# Side-chain replacements in an antibody Fv against a phage head closure protein

The target was a phage head closure protein.

Target sequence: MKAGQLRDRITILKREITQKPHGGEKYSWKDFITVRATVKFASGKYEETNMEYAHNQVNKVTIYYRSAIKREMRVRYNNEVYQINSINPDQANNMMTLTIELVNE

Starting Fv: VH: QVQLVQSGAEVKKPGSSVKVSCKASGGTLDDYEIHWVRQAPGQGLEWMGIIYRGSGNPYYNQRFKGRVTITADESTSTAYMELSSLRSEDTAVYYCARLEYVSSGELYFAVWGQGTLVTVSS VL: DIVMTQTPLSLSVTPGQPASISCRSSQSLDARNGGAFLHWYLQKPGQSPQLLIYEASKRASGVPDRFSGSGSGTDFTLKISRVEAEDVGVYYCMQDLDRPFTFGQGTKLEIK

Here is the predicted structure of the unmutated complex.
Amino acid sequence: MKAGQLRDRITILKREITQKPHGGEKYSWKDFITVRATVKFASGKYEETNMEYAHNQVNKVTIYYRSAIKREMRVRYNNEVYQINSINPDQANNMMTLTIELVNE
Amino acid sequence: QVQLVQSGAEVKKPGSSVKVSCKASGGTLDDYEIHWVRQAPGQGLEWMGIIYRGSGNPYYNQRFKGRVTITADESTSTAYMELSSLRSEDTAVYYCARLEYVSSGELYFAVWGQGTLVTVSS
Amino acid sequence: DIVMTQTPLSLSVTPGQPASISCRSSQSLDARNGGAFLHWYLQKPGQSPQLLIYEASKRASGVPDRFSGSGSGTDFTLKISRVEAEDVGVYYCMQDLDRPFTFGQGTKLEIK
């Protein structure tokens, strides 16, 4: 796809913390914002020449730059939830790329 | 919830410029996009551009060809649109808007300012 | 630029009767993971535009269920099952797939 079109939609999740009666904390994930994106999943052909396929399977989400999206947030895409492993901003082009990984729960 | 409140109507001469303000009030204004849309009398809606408030970078509809400048001041939660070299066909109502989804158990979208009439007459 | 074409541009409807407005885009607005980058706004007389339908078919909060949206690809439809007096105004489709974002010409709905 030529640059400039973000044909996917993702939802960013933000953790909400509630105090339990006994001083512990309860965590839940709430929808923060739904944004347009380009989602690219690694394939088995991605890095044939490298030592480990698993280390080279990188899922990336490209969105318009938003400083409100933080590394401790999560991404929901096609009913699956991903953690954010890194954020690579490109402020000059109004873009940022999230590296994401499926959450096993 | 968030409201967008715009500056008042203006009457301008051809060749001058106008700067319209758009202040967020009520609720929380996050690092989201602020769009500018105009509507000439009796005509449709025309998208002018956007500011990404987090980065502060704008993107402009090329129809305005360097005549539009969109900025934001995070300390006052205010976005600005300046249109220069005004012509009579720039007479329009100018809106600021937030067009992204906000989801927190209650889905609501699009928040529009009340509009600012700019009249360009000689 | 993505061109958005609405038909009809004007519509006069007897109260209680249905209304249908078409919007066609110059290229597909489909999202890869479902839905479309196509939204419907209503501008009532003297007011700012208000969102009615987002992602082609989803009703915005507070929008009556007599409003429905459908379509995919390049062809989209807004329907009002039973027009009421409060529905008068100008209806716009809008695409937000690619910048510059663009609107249809508008469809003015009037009561007979």

All structures and binding effects described here were predicted computationally, and none was measured in the laboratory.

## Mutant 1

The first mutant carried glutamine in place of both heavy Tyr52 and light Asn33, and valine in place of light Arg99 (each chain numbered sequentially). The tyrosine had contacted target Tyr64 and Asn94, the asparagine target Arg9, Tyr77 and Asn78, and the arginine target Tyr64.

With these replacements, the binder was predicted to underperform its parent, the starting design, which was retained. No reliable pose emerged, so the cause could not be located.

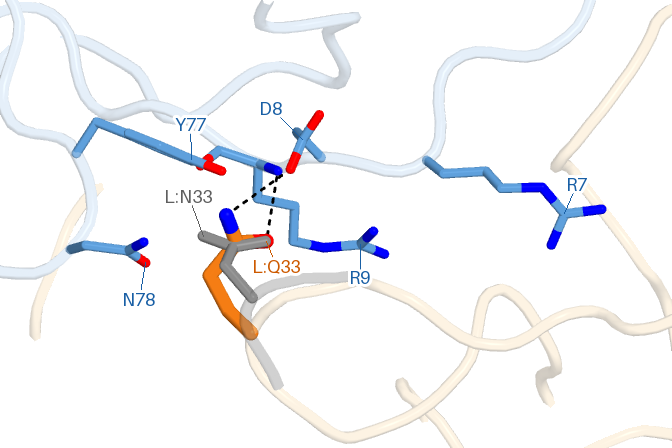
Glutamine (orange) in place of light Asn33 (gray), with target Arg9, Tyr77 and Asn78 (blue). Only one of the repeated predictions is pictured each time, with dashes for its possible hydrogen bonds; some don't hold up in repeat predictions, and the text doesn't count them.

## Mutant 2

Histidine stood in place of light Arg32 and isoleucine in place of light Asp98. The arginine had shared a backbone hydrogen bond with target Arg7 and a salt bridge with target Asp8, while the aspartate had rested against target Gln5.

The pair seemed not to matter for predicted binding and was not adopted. Histidine kept the backbone bond, packed against both of arginine's partners and hydrogen-bonded to target Asp8, suggesting that the salt bridge was replaceable. Isoleucine only grazed target Gly4.

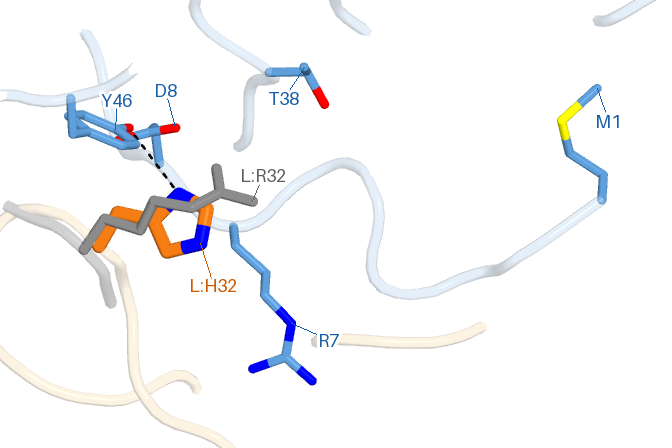
Histidine in place of light Arg32, with target Arg7 and Asp8.

## Mutant 3

This mutant had tyrosine in place of light Leu97, which had lain against target Gln5 and Arg7, and leucine in place of light Arg99, a neighbour of target Tyr64.

It showed greatly reduced predicted binding and was discarded. The bulkier tyrosine may have crowded the interface, although there was no dependable structure to confirm this.

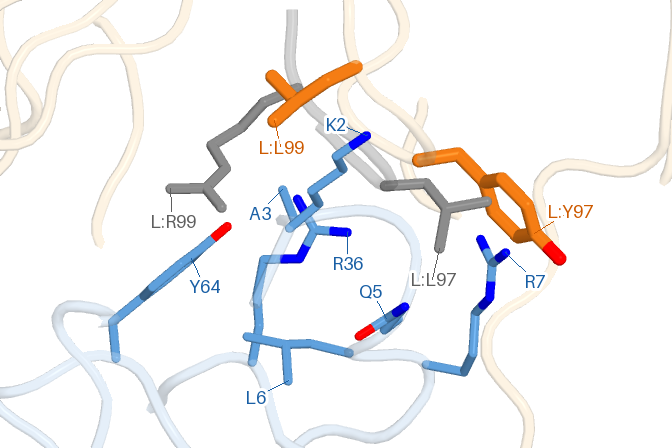
Tyrosine and leucine in place of light Leu97 and Arg99, with target Gln5, Arg7 and Tyr64.

## Mutant 4

Arginine was introduced in place of heavy Asp31, and glutamate in place of both heavy Tyr101 and light Phe37. The aspartate had contacted target Ser67 and Ala68, the tyrosine target Arg9 and Thr34, and the phenylalanine target Arg7, Arg9 and Arg36.

Engagement was predicted to be impaired, and the parent stayed. The pose was uncertain, but complementary charge may have been a poor substitute for aromatic rings lying against arginines.

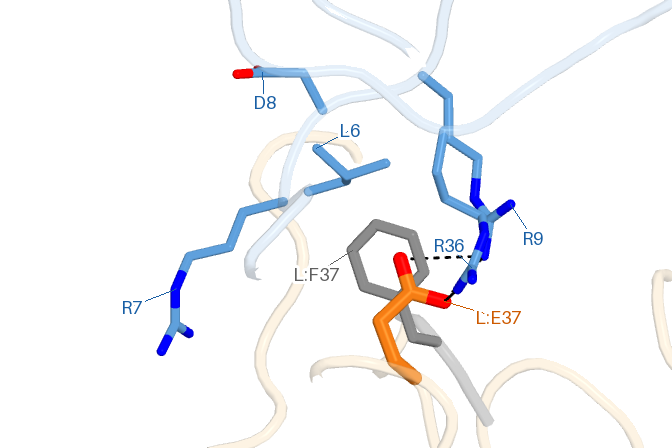
Glutamate in place of light Phe37, with target Arg7, Arg9 and Arg36.

## Mutant 5

The replacements were phenylalanine in place of heavy Tyr32, tyrosine in place of heavy Ser103 and aspartate in place of light Arg32. The original residues had, respectively, packed against target Ile33, hydrogen-bonded to target Asp31 and paired with target Asp8.

The prediction was reduced binding, and none was kept. Repulsion between the new aspartate and target Asp8 was plausible, though the complex could not be modelled reliably.

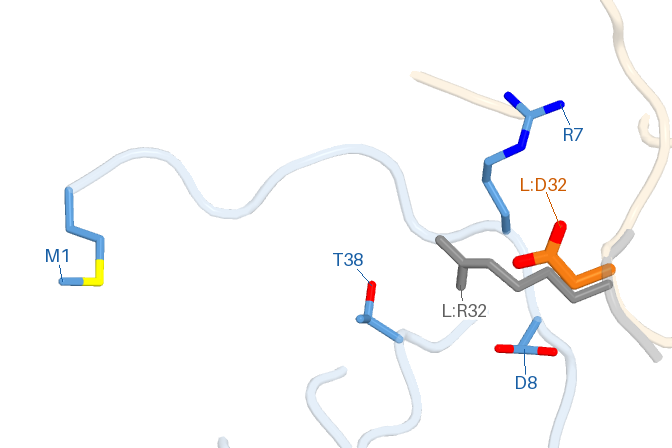
Aspartate in place of light Arg32, with target Arg7 and Asp8.

## Mutant 6

This mutant combined aspartate in place of heavy Leu29, glycine in place of heavy Ser104 and glutamine in place of light Leu97. Heavy Leu29 had lacked a stable target contact, the serine had brushed target Asp31, and light Leu97 had met target Gln5 and Arg7.

So altered, the binder underperformed the parent in prediction and was dropped. No clear pose formed; losing either leucine might have disturbed loop shape or packing.

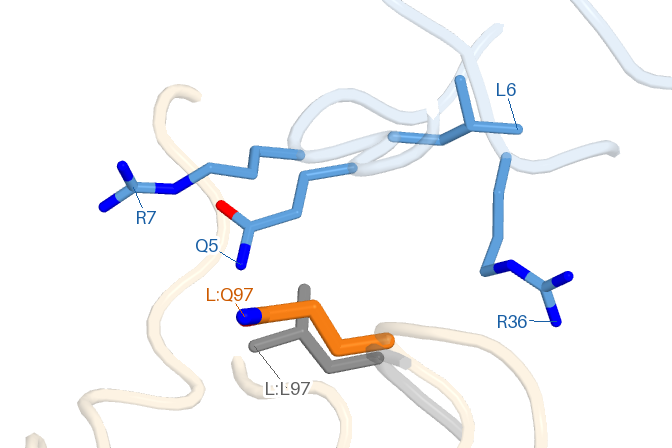
Glutamine in place of light Leu97, with target Gln5 and Arg7.

## Mutant 7

Aspartate stood in place of heavy Tyr32, glutamine in place of light His39 and tyrosine in place of light Arg99. The former target partners were Ile33, Arg9 (marginally) and Tyr64, respectively.

The combination seemed neutral for computed binding, leaving the parent unchanged. The new tyrosine packed against target Ala3 and Tyr64 and hydrogen-bonded to target Arg36. This perhaps offset the contacts lost at the other two positions, and a broken salt bridge between light Asp96 and target Arg36.

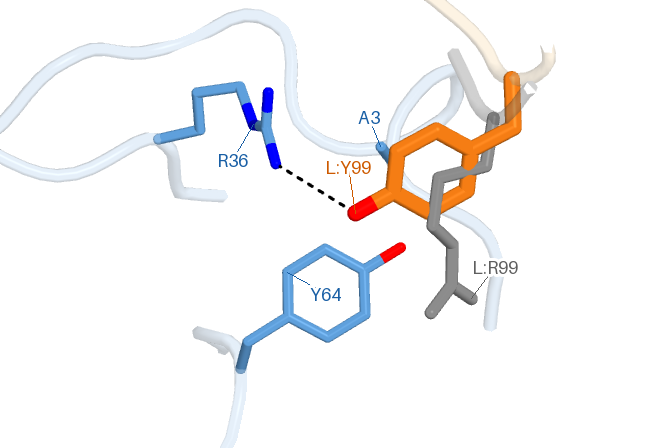
Tyrosine in place of light Arg99, with target Ala3, Arg36 and Tyr64.

## Mutant 8

The heavy chain received histidine in place of both Asp31 and Gly54, and threonine in place of Tyr101. The aspartate had hydrogen-bonded to target Ser67, the glycine had skimmed target Tyr65 and Ser67, and the tyrosine had covered target Arg9 and Thr34.

The mutant showed reduced predicted binding and was set aside. Without a trustworthy pose, crowding at the glycine site and lost aromatic packing remained conjectures.

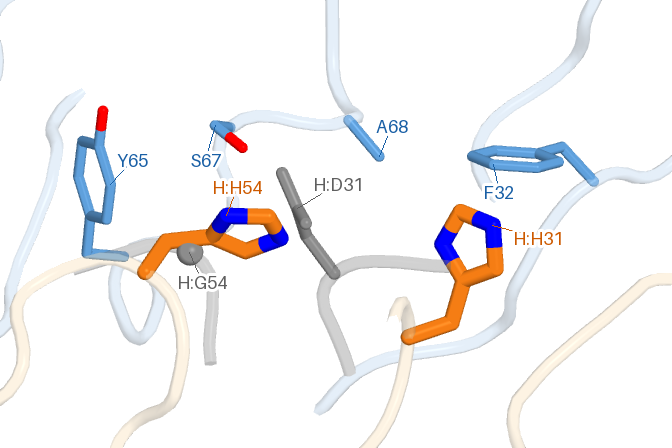
Histidines in place of heavy Asp31 and Gly54, with target Tyr65, Ser67 and Ala68.

## Mutant 9

The light chain received tyrosine in place of Phe37, which had lain against target Arg7, Arg9 and Arg36, and serine in place of light Glu55, a salt-bridge partner of target Arg9.

Engagement was expected to suffer, so the parent remained. The binder's placement was uncertain, and either the lost charge or the ring's added hydroxyl could have been responsible.

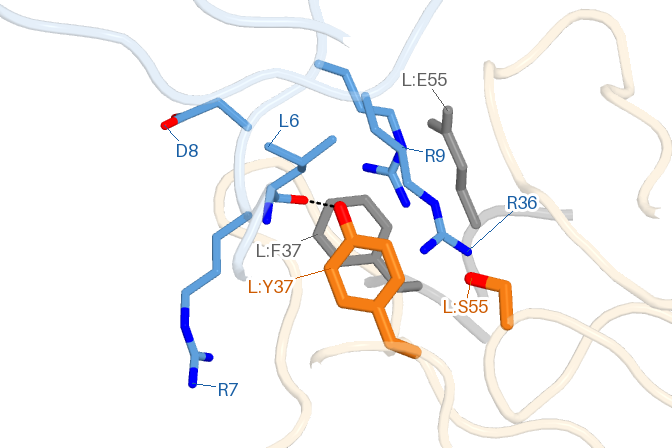
Tyrosine and serine in place of light Phe37 and Glu55, with target Arg7, Arg9 and Arg36.

## Mutant 10

Alanine in place of heavy Gly54 accompanied serine in place of light Arg32. The glycine had lightly touched target Tyr65 and Ser67, and the arginine had held target Arg7 and Asp8.

The prediction was a large loss of binding, and both were discarded. No dependable contacts were available to explain the size of the loss.

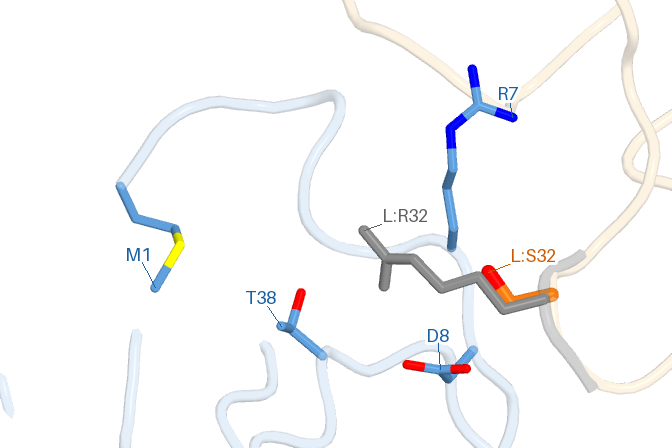
Serine in place of light Arg32, with target Arg7 and Asp8.

## Mutant 11

This mutant carried tyrosine in place of heavy Ser104, which had grazed target Asp31, and glutamine in place of light Arg32, which had paired with target Asp8.

With both present, the binder was computed to fall behind the parent, which was kept. The pose was unresolved; the tyrosine's bulk or a poorer fit of glutamine may have contributed.

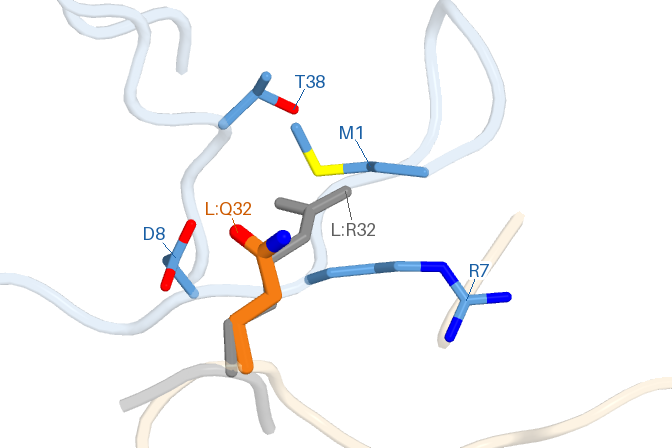
Glutamine in place of light Arg32, with target Arg7 and Asp8.

## Mutant 12

Aspartate stood in place of light Glu55 and tryptophan in place of light Phe101. The glutamate had packed and formed a salt bridge with target Arg9, while the phenylalanine had just reached target Arg36.

The pair appeared to make no difference to modelled binding and was not retained. The shorter aspartate kept the salt bridge without the packing, suggesting that charge mattered more than length. Tryptophan found no stable partner, and heavy-chain contacts with target Arg66 and Thr34 were lost.

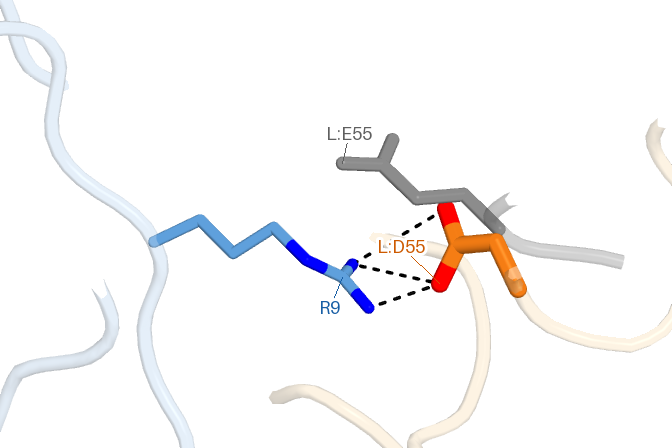
Aspartate in place of light Glu55, with target Arg9.

## Mutant 13

Lysine was introduced in place of heavy Ser104 and glycine in place of light Ala31. The old residues had only skimmed target Asp31 and Arg7, respectively.

The mutant showed improved predicted binding and became the parent. Both new residues remained peripheral, but backbone hydrogen bonds appeared from heavy Pro58 to target Asn94 and from light Gly35 to target Arg9. Glycine may have let its loop settle, or lysine may have attracted target Asp31; their effects were not separated.

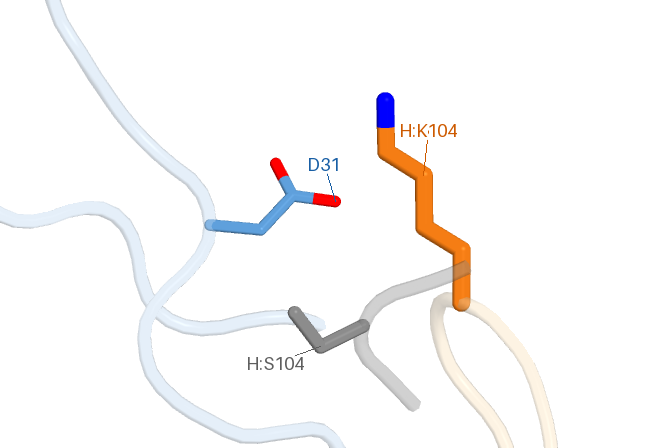
Lysine in place of heavy Ser104, with target Asp31 and the old binder superposed on the new pose.

## Mutant 14

This mutant had serine in place of light Arg32 and alanine in place of light Phe37. The arginine had lain against target Arg7 and Asp8, and the phenylalanine against target Arg7, Arg9 and Arg36.

Engagement was predicted to be impaired, and neither was carried forward. Serine still hydrogen-bonded to both partners but lost the packing and salt bridge, while alanine reached only target Arg36. Despite new contacts by light Asp96 and Leu97, both recently gained backbone bonds disappeared. The smaller side chains probably supported this region less well.

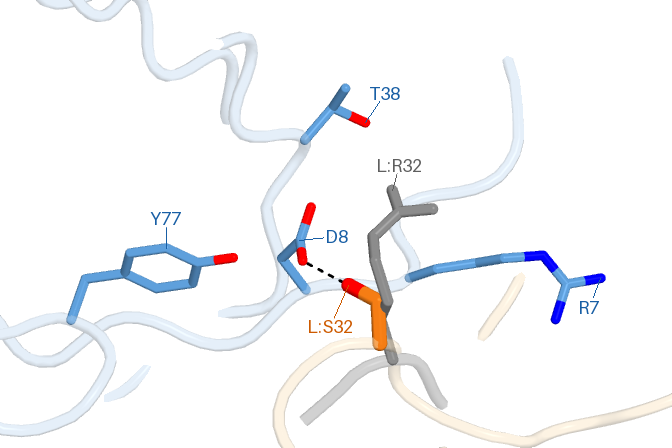
Serine in place of light Arg32, with target Arg7, Asp8 and Tyr77.

## Mutant 15

The replacements were aspartate in place of heavy Ser55, isoleucine in place of heavy Gly105 and tyrosine in place of light Phe101. The serine had rested against target Tyr65, the glycine had made no lasting contact, and the phenylalanine had brushed target Tyr64.

The prediction was enhanced binding, and all three were adopted. Aspartate hydrogen-bonded to target Ser67, isoleucine found no steady partner, and tyrosine grazed target Arg36 and Tyr64. Heavy Tyr52 shifted from target Tyr64 and Asn94 onto target Arg66. This rearrangement may have helped, but no single replacement could be credited.

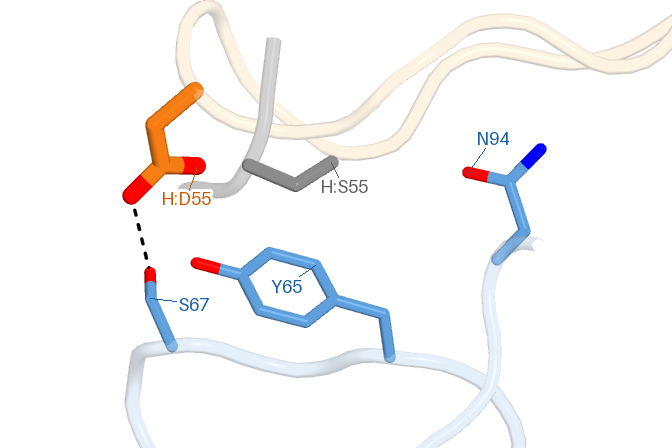
Aspartate in place of heavy Ser55, with target Tyr65, Ser67 and Asn94.

## The resulting design and the target's preferences

Mutant 15 was the best design and was predicted to bind far better than the start, with moderate confidence in its interface. It had acquired heavy Asp55, Lys104 and Ile105, and light Gly31 and Tyr101.

Final Fv: VH: QVQLVQSGAEVKKPGSSVKVSCKASGGTLDDYEIHWVRQAPGQGLEWMGIIYRGDGNPYYNQRFKGRVTITADESTSTAYMELSSLRSEDTAVYYCARLEYVSKIELYFAVWGQGTLVTVSS VL: DIVMTQTPLSLSVTPGQPASISCRSSQSLDGRNGGAFLHWYLQKPGQSPQLLIYEASKRASGVPDRFSGSGSGTDFTLKISRVEAEDVGVYYCMQDLDRPYTFGQGTKLEIK

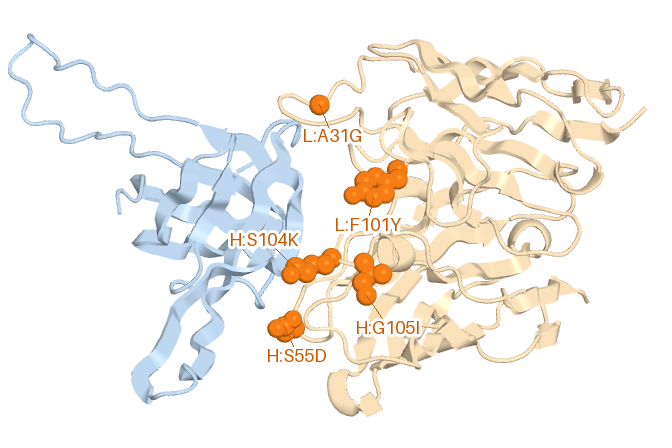
The final complex, with the target pale blue, the binder pale orange and the replaced side chains as orange spheres.

The predictions favored meeting the target's arginines with both acidic and nonpolar side chains. Light Glu55 and Asp96 paired with target Arg9 and Arg36, and heavy Asp31, Glu33 and Glu100 with target Arg66. Light Phe37, light Leu97 and heavy Tyr52 supplied packing. Light Arg32 held target Arg7 and Asp8, a role histidine could apparently fill, while light Asn33 and heavy Asn57 added hydrogen bonds.

The predictions disfavored mutants that replaced light Phe37 or Leu97, or heavy Asp31, Gly54 or Tyr101, and those with aspartate, serine or glutamine in place of light Arg32, although each was tested only in combination. Computed gains came from preserving the central contacts and changing residues at their margins.